# A nanobody against Fe2+ transport system protein A

The target was Fe2+ transport system protein A from Hydrogenophilus thermoluteolus, or possibly one domain of it.

Target sequence: MIAVTQTHRSVEPSVEQTTQPLWQLAQGASAILAAIEGSDAERLRLLHLGFLPGRRVRMAHHRANHCVVQVGCSRYALAKAVADRIQVVILAGGNEERQ

Its site combined strand surfaces with neighbouring loops, offering both nonpolar and charged side chains. The binder was a nanobody of 119 residues.

Starting design: QVQLVESGGGLVQAGGTLKLSCAASGSISNLFSMAWYRQAPGKQRELVASIYSAGVILYADSVKGRFTISKDNAENTLYLRMNSLKPEDTAVYYCKASILGSHPLPGYWGQGTQVTVSS

Backbone model:
């Protein structure tokens, strides 16, 4: 038995996940790494540091020309240009949970 | 192309337990995430729980402590164990998968499975 509502004000979730540049992540907030833009050399360098898709990143501090982010147990200072090329998925509600 | 098939929904009394399954097949070698969403009549579809490729798990506040998401990588099957069910958990539950790729990430939905919790 399927109940059908007459309400037509629904907004369907996007088929795609919304991403934004890491630089725009608010201080103290967390997000999930989705992609790294740029040359293959730039992408490999960040991958070797531990910036892997699916990992959590936390914005520890914003500075004038760089930010400090935490990935796993490590912190990294990233120039704004670098943080602008890292795409992240913002977590609904902003809450951080581990099982 | 990814196919998702949900199962395990049904009618249960408040306080009861259900386990949902979502079998994934197709081009799934580059999964970024899998998640459960739900949509109650007259409401927007909302995230219930998600699991990401590196093992991060997230829950909506309304289900934290009652629901457990897990994934069997050998069977490519996503699970949601729902304990202590409440009438407000009544909804169609949908499985979603997102694939690594260019921006925005491609996403795929299952057809959904009904969960009804009676008081």
């Amino acid at each position: 038995m399927i109940a059908v509502t007459q309400t037509h004000r629904s907004v369907e979730p996007s088929v795609e996940q919304t991403t934004q540049p890491l630089w725009q992540l608010a201080q103290g907030a967390s997000a999930i790494l989705a992609a790294i833009e740029g040359s293959d050399a730039e992408r490999l360098r960040l991958l070797h540091l531990g910036f892997l898709p699916g990992r959590r990143v936390r914005m520890a501090h914003h500075r004038a020309n760089h930010c400090v982010v935490q990935v796993g147990c490590s912190r990294y200072a990233l120039a704004k240009a670098v943080a602008d090329r890292i795409q992240v998925v913002i977590l609904a509600g902003g809450n951080e949970e581990r099982q | 192309q990814v196919q998702l098939v949900e199962s395990g929904g049904g009618l249960v009394q408040a306080g009861g337990t259900l386990k949902l399954s979502c079998a994934a097949s197709g081009s799934i070698s580059n999964l970024f995430s899998m998640a459960w969403y739900r949509q109650a009549p007259g409401k927007q579809r909302e995230l219930v729980a998600s699991i990401y490729s590196a093992g991060v798990i997230l829950y909506a506040d309304s289900v934290k402590g009652r629901f457990t998401i897990s994934k069997d990588n050998a069977e490519n099957t996503l699970y949601l164990r729902m304990n202590s069910l409440k009438p407000e958990d009544t909804a169609v539950y949908y499985c979603k998968a997102s694939i690594l790729g260019s921006h925005p990430l491609p996403g795929y939905w299952g057809q959904g499975t009904q969960v009804t919790v009676s008081s």

Numbering runs sequentially along each chain, without an antibody scheme, and residues belong to the binder unless assigned to the target. All structures and outcomes were computed rather than measured, with each edit judged from the predicted interface.

Initially, F32 in CDR1 lay against target I32, A34, G54 and V89, with CDR2 alongside it around target P53 to R56. Each round edited the best design so far, called the baseline.

## The CDR loops and the target's strands

In round 1, I28→L improved the predicted affinity. Neither side chain at this CDR1 position made steady contact with the target. The pose shifted, however, bringing Y37 against target V15 and letting K96 hydrogen-bond to that residue's backbone, so the effect was probably indirect. The edit entered the baseline.

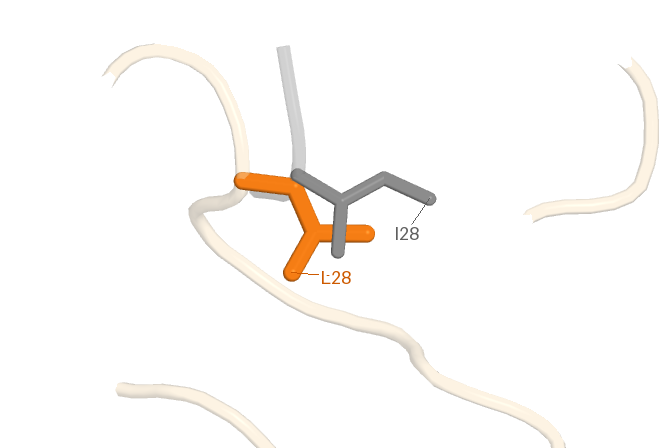
I28→L, with no target residue near enough to draw; close-ups show old side chains in gray, new ones in orange and target residues in blue. Each close-up shows one of several predicted models, with close polar atoms joined by dashes; only those that persist from model to model count as bonds in the text.

Engineered into CDR3 in round 2, S98→E greatly loosened modelled binding. The serine had hydrogen-bonded to target Q17, and the variant could not be placed reliably. A longer, charged side chain may have fitted poorly in this baseline's arrangement of the loop. The edit was dropped.

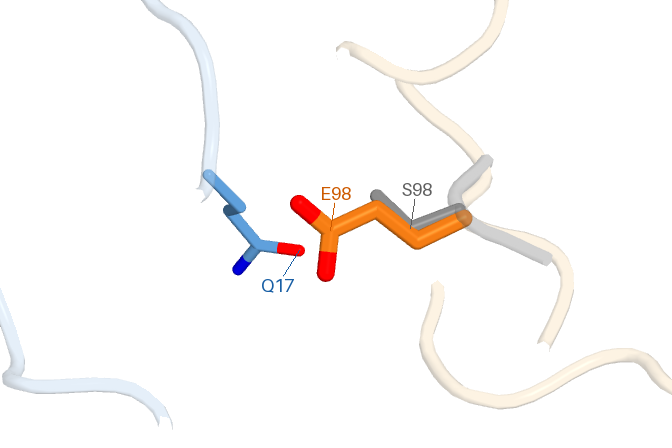
S98→E near target Q17, with the variant overlaid on the earlier pose.

Round 3 paired S53→D with A54→M, which were expected to lower affinity sharply. In CDR2, S53 had hydrogen-bonded to the backbone of target P53, while A54 rested against target G54 and R55. No dependable pose emerged. Charge beside a backbone carbonyl or bulk in a close fit could have been responsible, and both edits were discarded.

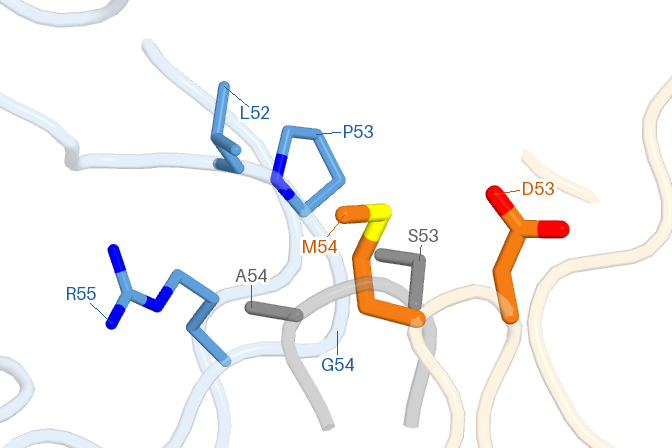
S53→D and A54→M beside target L52, P53, G54 and R55.

The outcome of S33→N with L58→Q in round 4 was no real change in predicted binding. In CDR1, N33 turned a marginal contact with target Q17 into a hydrogen bond, but L105 lost its backbone bond to the same residue. In CDR2, Q58 only grazed target L91, where leucine had nestled. Gains and losses may have cancelled, and the baseline stood.

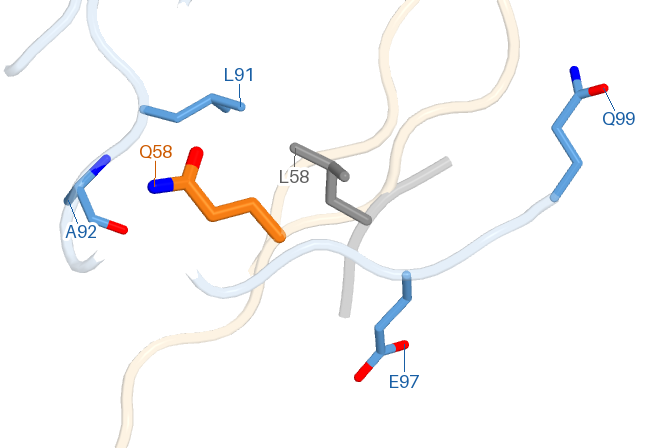
L58→Q near target L91, A92, E97 and Q99.

## CDR3 and the target's N-terminal stretch

In round 5, computed binding by the variant carrying P104→R and P106→Y surpassed that of the baseline. P104 had touched target T18, and P106 had no steady partner. In a shifted pose, R104 met target V15 and Y106 covered target P13 and V15.

H103 and L105 gained backbone-to-backbone hydrogen bonds with target T19 and E16, respectively. S98 switched from target Q17 to E16, and the contacts gained in round 1 disappeared. Proline lacks an amide hydrogen and restricts the chain, so removing two plausibly freed CDR3 to pair with the target like a strand. Both edits were kept, their separate contributions unknown.

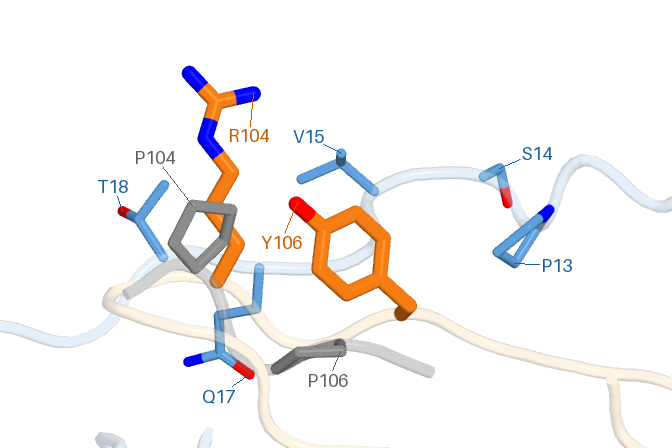
P104→R and P106→Y along target P13, S14, V15, Q17 and T18.

## CDR2 and the target's C-terminal tail

Predicted affinity was compromised by Y59→T with L100→I in round 6. At the end of CDR2, T59 retained the backbone bond to target N95 but lost the ring's contact with target E97. In CDR3, I100 touched target A34 as leucine had. The missing ring was the more visible explanation, though neither edit was tested alone or kept.

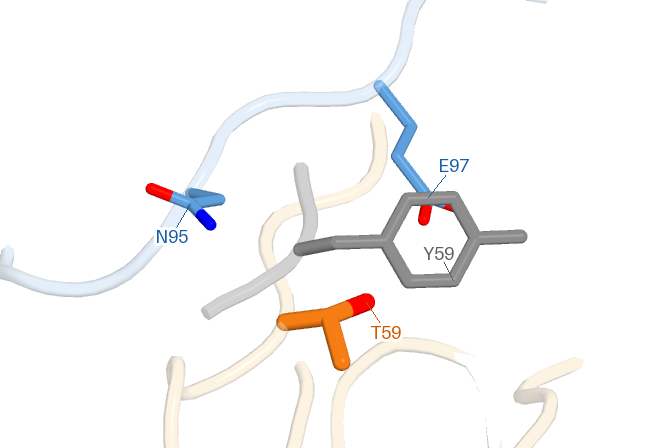
Y59→T beside target N95 and E97.

Introduced in round 7, L58→M preserved modelled binding. Leucine had by then reached target L91, N95 and E96, whereas methionine met only L91, suggesting that the tail contacts added little. The baseline retained leucine.

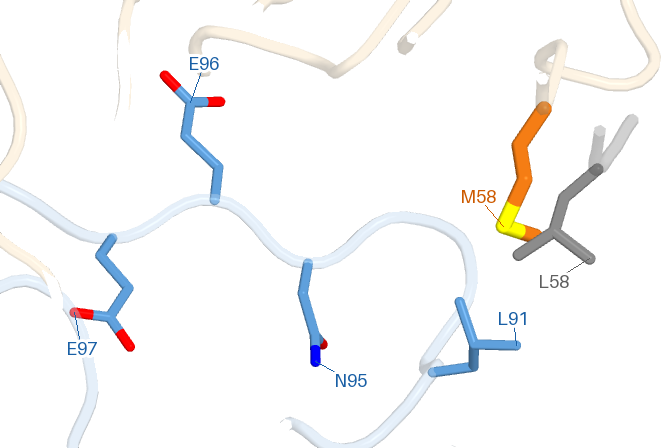
L58→M among target L91, N95, E96 and E97.

Round 8's CDR2 edits, V56→I and I57→Y, were expected to lower affinity severely. V56 had fitted against target I32, R55 and R56, while I57 merely brushed target E97. The variant had no trustworthy placement. Both edits added bulk and may have crowded the loop, and neither was retained.

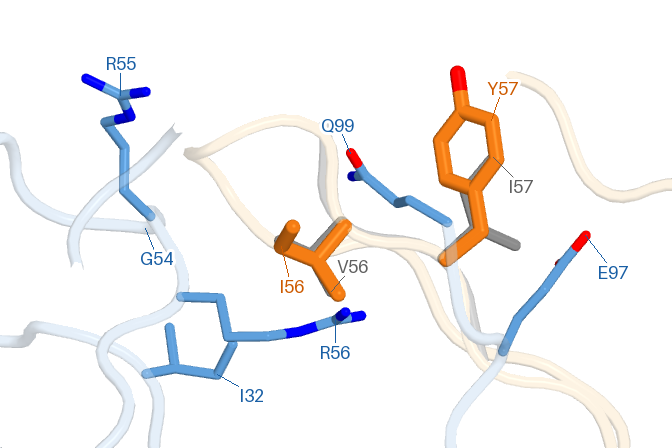
V56→I and I57→Y overlaid on the earlier pose, near target I32, G54, R55, R56, E97 and Q99.

The outcome of Y52→I with H103→N in round 9 was a large loss of predicted binding. Y52 in CDR2 had covered target I32 and L91. H103 in CDR3 had hydrogen-bonded to target E37 and leaned on target Q87, besides its backbone bond to target T19. Smaller side chains may have weakened both anchors, but the pose was too uncertain to tell. The pair was rejected.

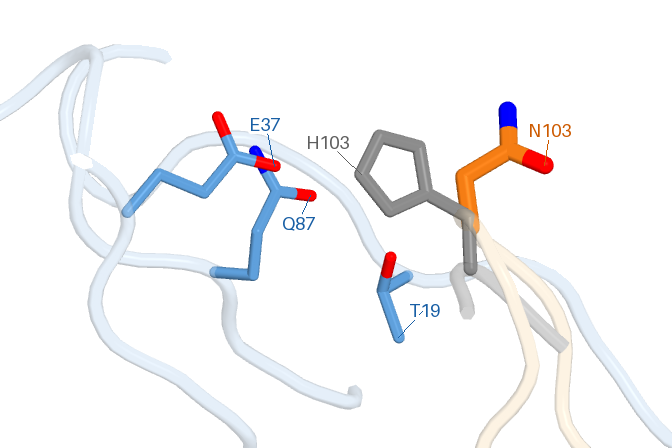
H103→N near target T19, E37 and Q87.

In round 10, computed binding with V56→P and L58→I trailed that of the baseline. P56 gave up valine's contacts with target I32, R55 and R56 and only skimmed target G54, while I58 had no steady partner. Proline may also have distorted CDR2. Neither edit was kept.

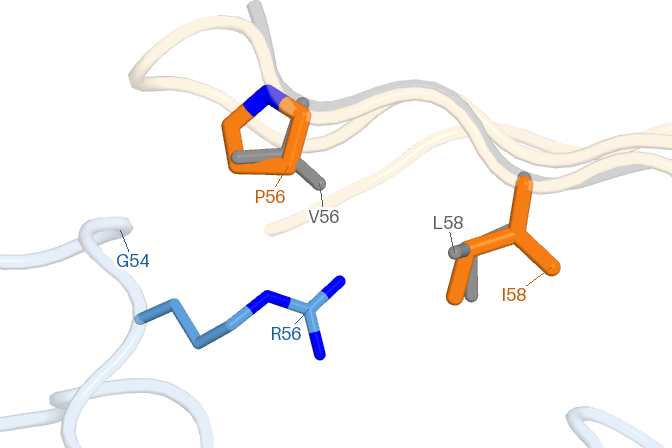
V56→P and L58→I near target G54 and R56, with the old binder overlaid on the new pose.

Predicted affinity was essentially unaltered by L58→S in round 11. The small serine lost leucine's contacts with target L91, N95 and E96 at no evident cost. This marked position 58 as permissive and pointed to proline as the likelier cause of the previous loss. The baseline stayed.

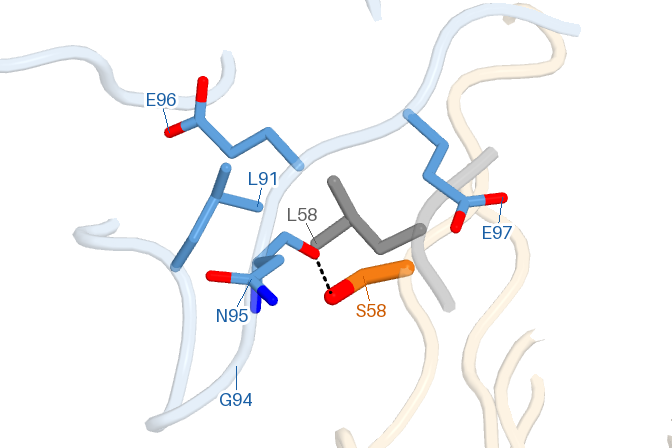
L58→S near target L91, G94, N95, E96 and E97.

## Charged residues around the interface

Engineered together in round 12, S98→E and H103→R tightened modelled binding. R103 kept the backbone bond to target T19 and the contact with target Q87, and upgraded the hydrogen bond with target E37 to a salt bridge. E98 traded serine's hydrogen bond to target E16 for a potentially repulsive approach, and K96 replaced L105 in resting against that glutamate.

The salt bridge was the likelier benefit, although it was not isolated. S98→E had been costly in round 2, so the rearranged CDR3 or the accompanying arginine apparently made it tolerable. Both edits joined the baseline.

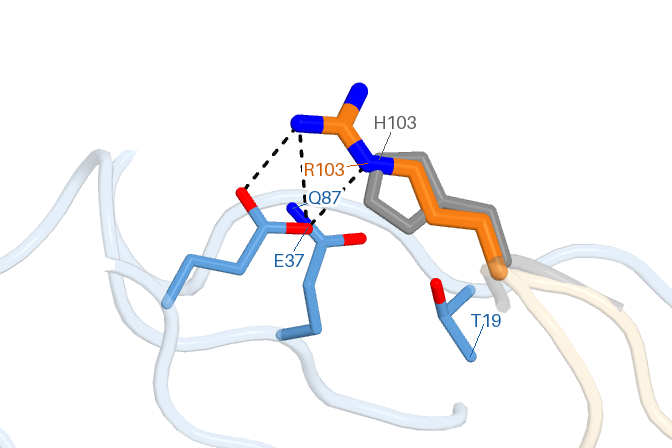
H103→R beside target T19, E37 and Q87.

In round 13, K96→H and Y108→E in CDR3 were expected to lower affinity. H96 still touched target E16 but lost lysine's salt bridge, E108 lost the ring's contact with target P13, and the pose shifted. Removing a positive charge and adding a negative one probably suited this acidic neighbourhood poorly. Both were dropped.

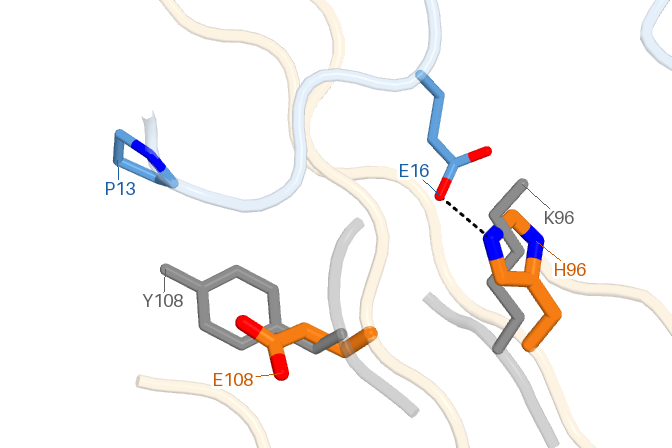
K96→H and Y108→E near target P13 and E16.

The outcome of I57→K with L58→E in round 14 was no appreciable change in predicted binding. Position 57 exchanged a faint contact with target E97 for one with target R56. E58 formed a salt bridge to target R56 and still touched target L91, but left the tail. An exposed ion pair may scarcely repay the water it displaces, and the baseline remained.

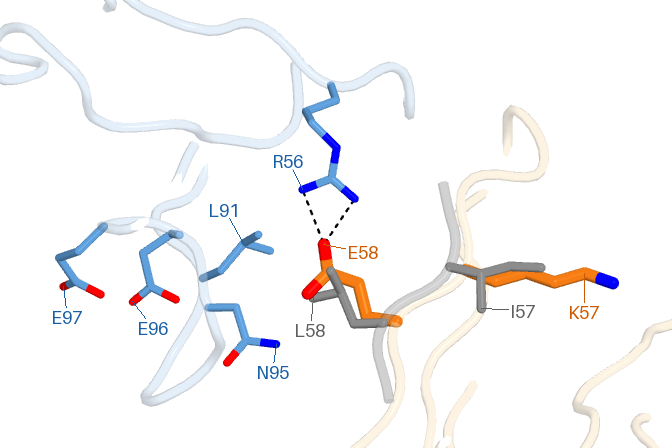
I57→K and L58→E among target R56, L91, N95, E96 and E97.

## The nonpolar patch and its borders

In round 15, computed binding by the L105→T variant resembled that of the baseline. This CDR3 position kept its backbone bonds to target E16 and Q17, exchanging nonpolar contact with target Q17 and V89 for another hydrogen bond to the Q17 backbone. E98 and W109 gained hydrogen bonds to target Q17 and E16, respectively, while K96 lay less closely against the latter. Polar gains seemed to offset the losses, and leucine stayed.

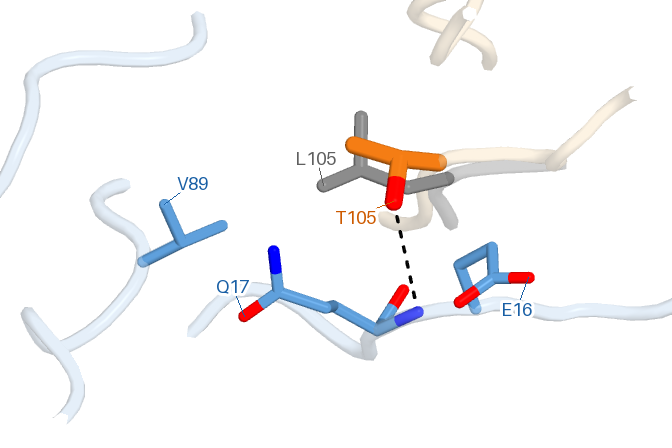
L105→T beside target E16, Q17 and V89.

Predicted affinity was badly compromised by F32→H with L105→M in round 16, and no credible pose remained. F32 had covered target I32, A34 and V89, the last shared with L105. Since position 105 had tolerated threonine, putting polar histidine on this nonpolar patch was the stronger suspect. Both edits were discarded.

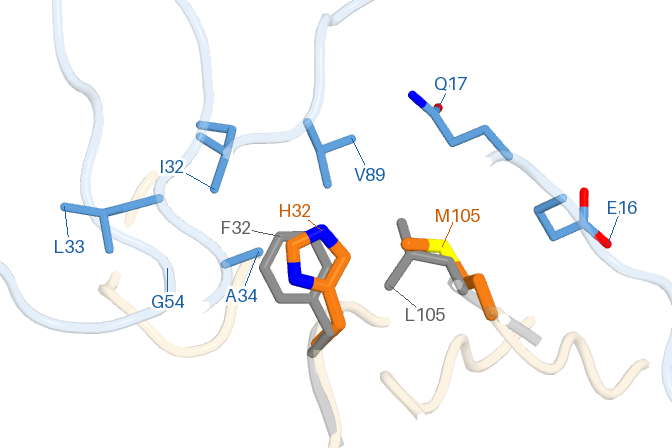
F32→H and L105→M overlaid on the earlier pose, near target E16, Q17, I32, L33, A34, G54 and V89.

Introduced in round 17, L58→N and R103→H loosened modelled binding. N58 made no steady contact. H103 kept the contacts with target T19 and Q87, but its salt bridge to target E37 reverted to a hydrogen bond. Given the tolerance at position 58, this supported a role for arginine's charge. The baseline was unchanged.

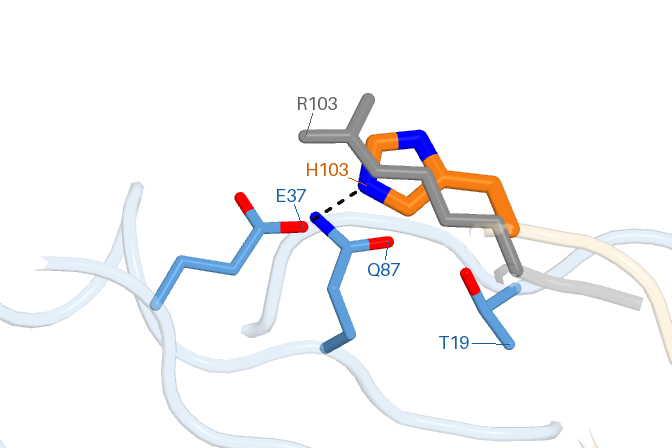
R103→H beside target T19, E37 and Q87.

Round 18's CDR2 edits, S53→I and V56→T, were expected to raise affinity. S53 had by then only grazed target P53 and G54, whereas isoleucine settled against the proline. T56 exchanged valine's contacts with target I32, R55 and R56 for a hydrogen bond to the target G54 backbone, and F32 extended onto target L33 and G54. Threonine, similar to valine in size, plausibly added a polar anchor without crowding. Both edits were carried forward and shared the credit.

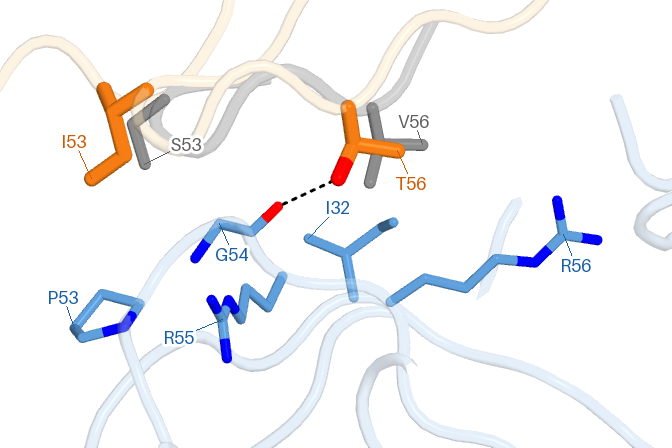
S53→I and V56→T around target I32, P53, G54, R55 and R56.

The outcome of Y52→N with L105→Y in round 19 was a steep loss of predicted binding. N52 hydrogen-bonded to the target G54 backbone but no longer covered target I32. Y105 kept its backbone bonds and touched target A34 and V89. F32 moved toward target P53 and off target L33 and V89, and framework K64 lost its salt bridge to target E97. The larger residue at 105 may have displaced F32 while the smaller one at 52 uncovered the patch. Neither edit was kept.

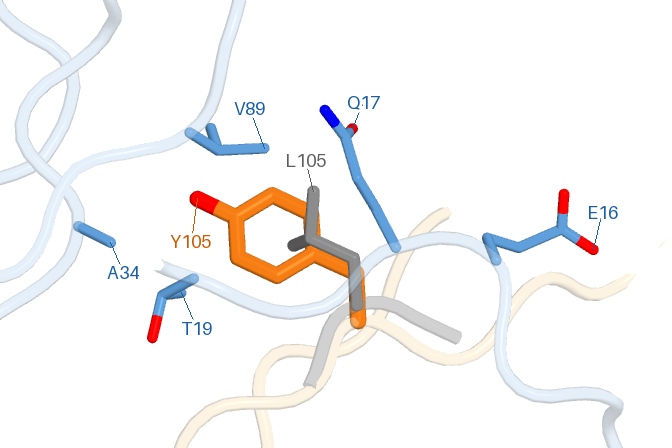
L105→Y among target E16, Q17, T19, A34 and V89.

## The whole interface

The best design came from round 18 and carried I28→L, S53→I, V56→T, S98→E, H103→R, P104→R and P106→Y. Its predicted binding was far better than that of the start, although its interface was modelled with only moderate confidence.

Final design: QVQLVESGGGLVQAGGTLKLSCAASGSLSNLFSMAWYRQAPGKQRELVASIYIAGTILYADSVKGRFTISKDNAENTLYLRMNSLKPEDTAVYYCKAEILGSRRLYGYWGQGTQVTVSS

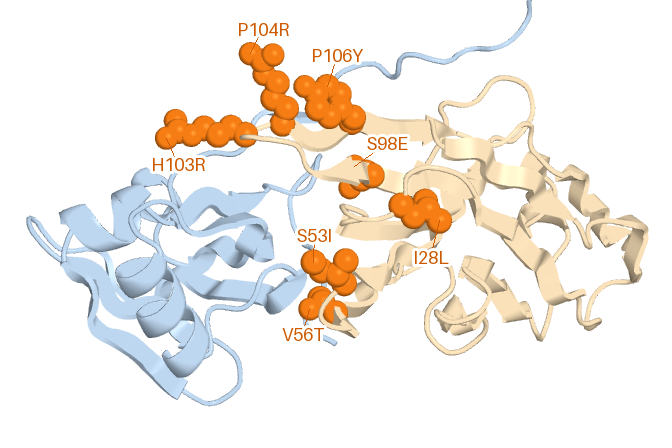
The final complex, with the target in pale blue, the binder in pale orange and side chains differing from the start as orange spheres.

The predictions favored aromatic F32 and Y52 over the target patch formed by I32, A34, G54 and V89, flanked by nonpolar I53 and compact, hydrogen-bonding T56. They also favored a proline-free stretch of CDR3 pairing its backbone with target S14 to T19, with tyrosines at 106 and 108 against target P13. Positive side chains at 96 and 103 suited target E16 and E37. Position 58 appeared forgiving, and 105 accepted leucine or threonine.

The changes to avoid, all inferred from paired edits, were replacing the rings at 32, 52, 59 or 108, removing the charge at 96 or 103, and putting proline at 56 or extra bulk at 54, 56, 57 or 105. Added hydrogen bonds and salt bridges did not guarantee a predicted gain, and glutamate at 98 was tolerated only in the later design, so each needed judging alongside its neighbours.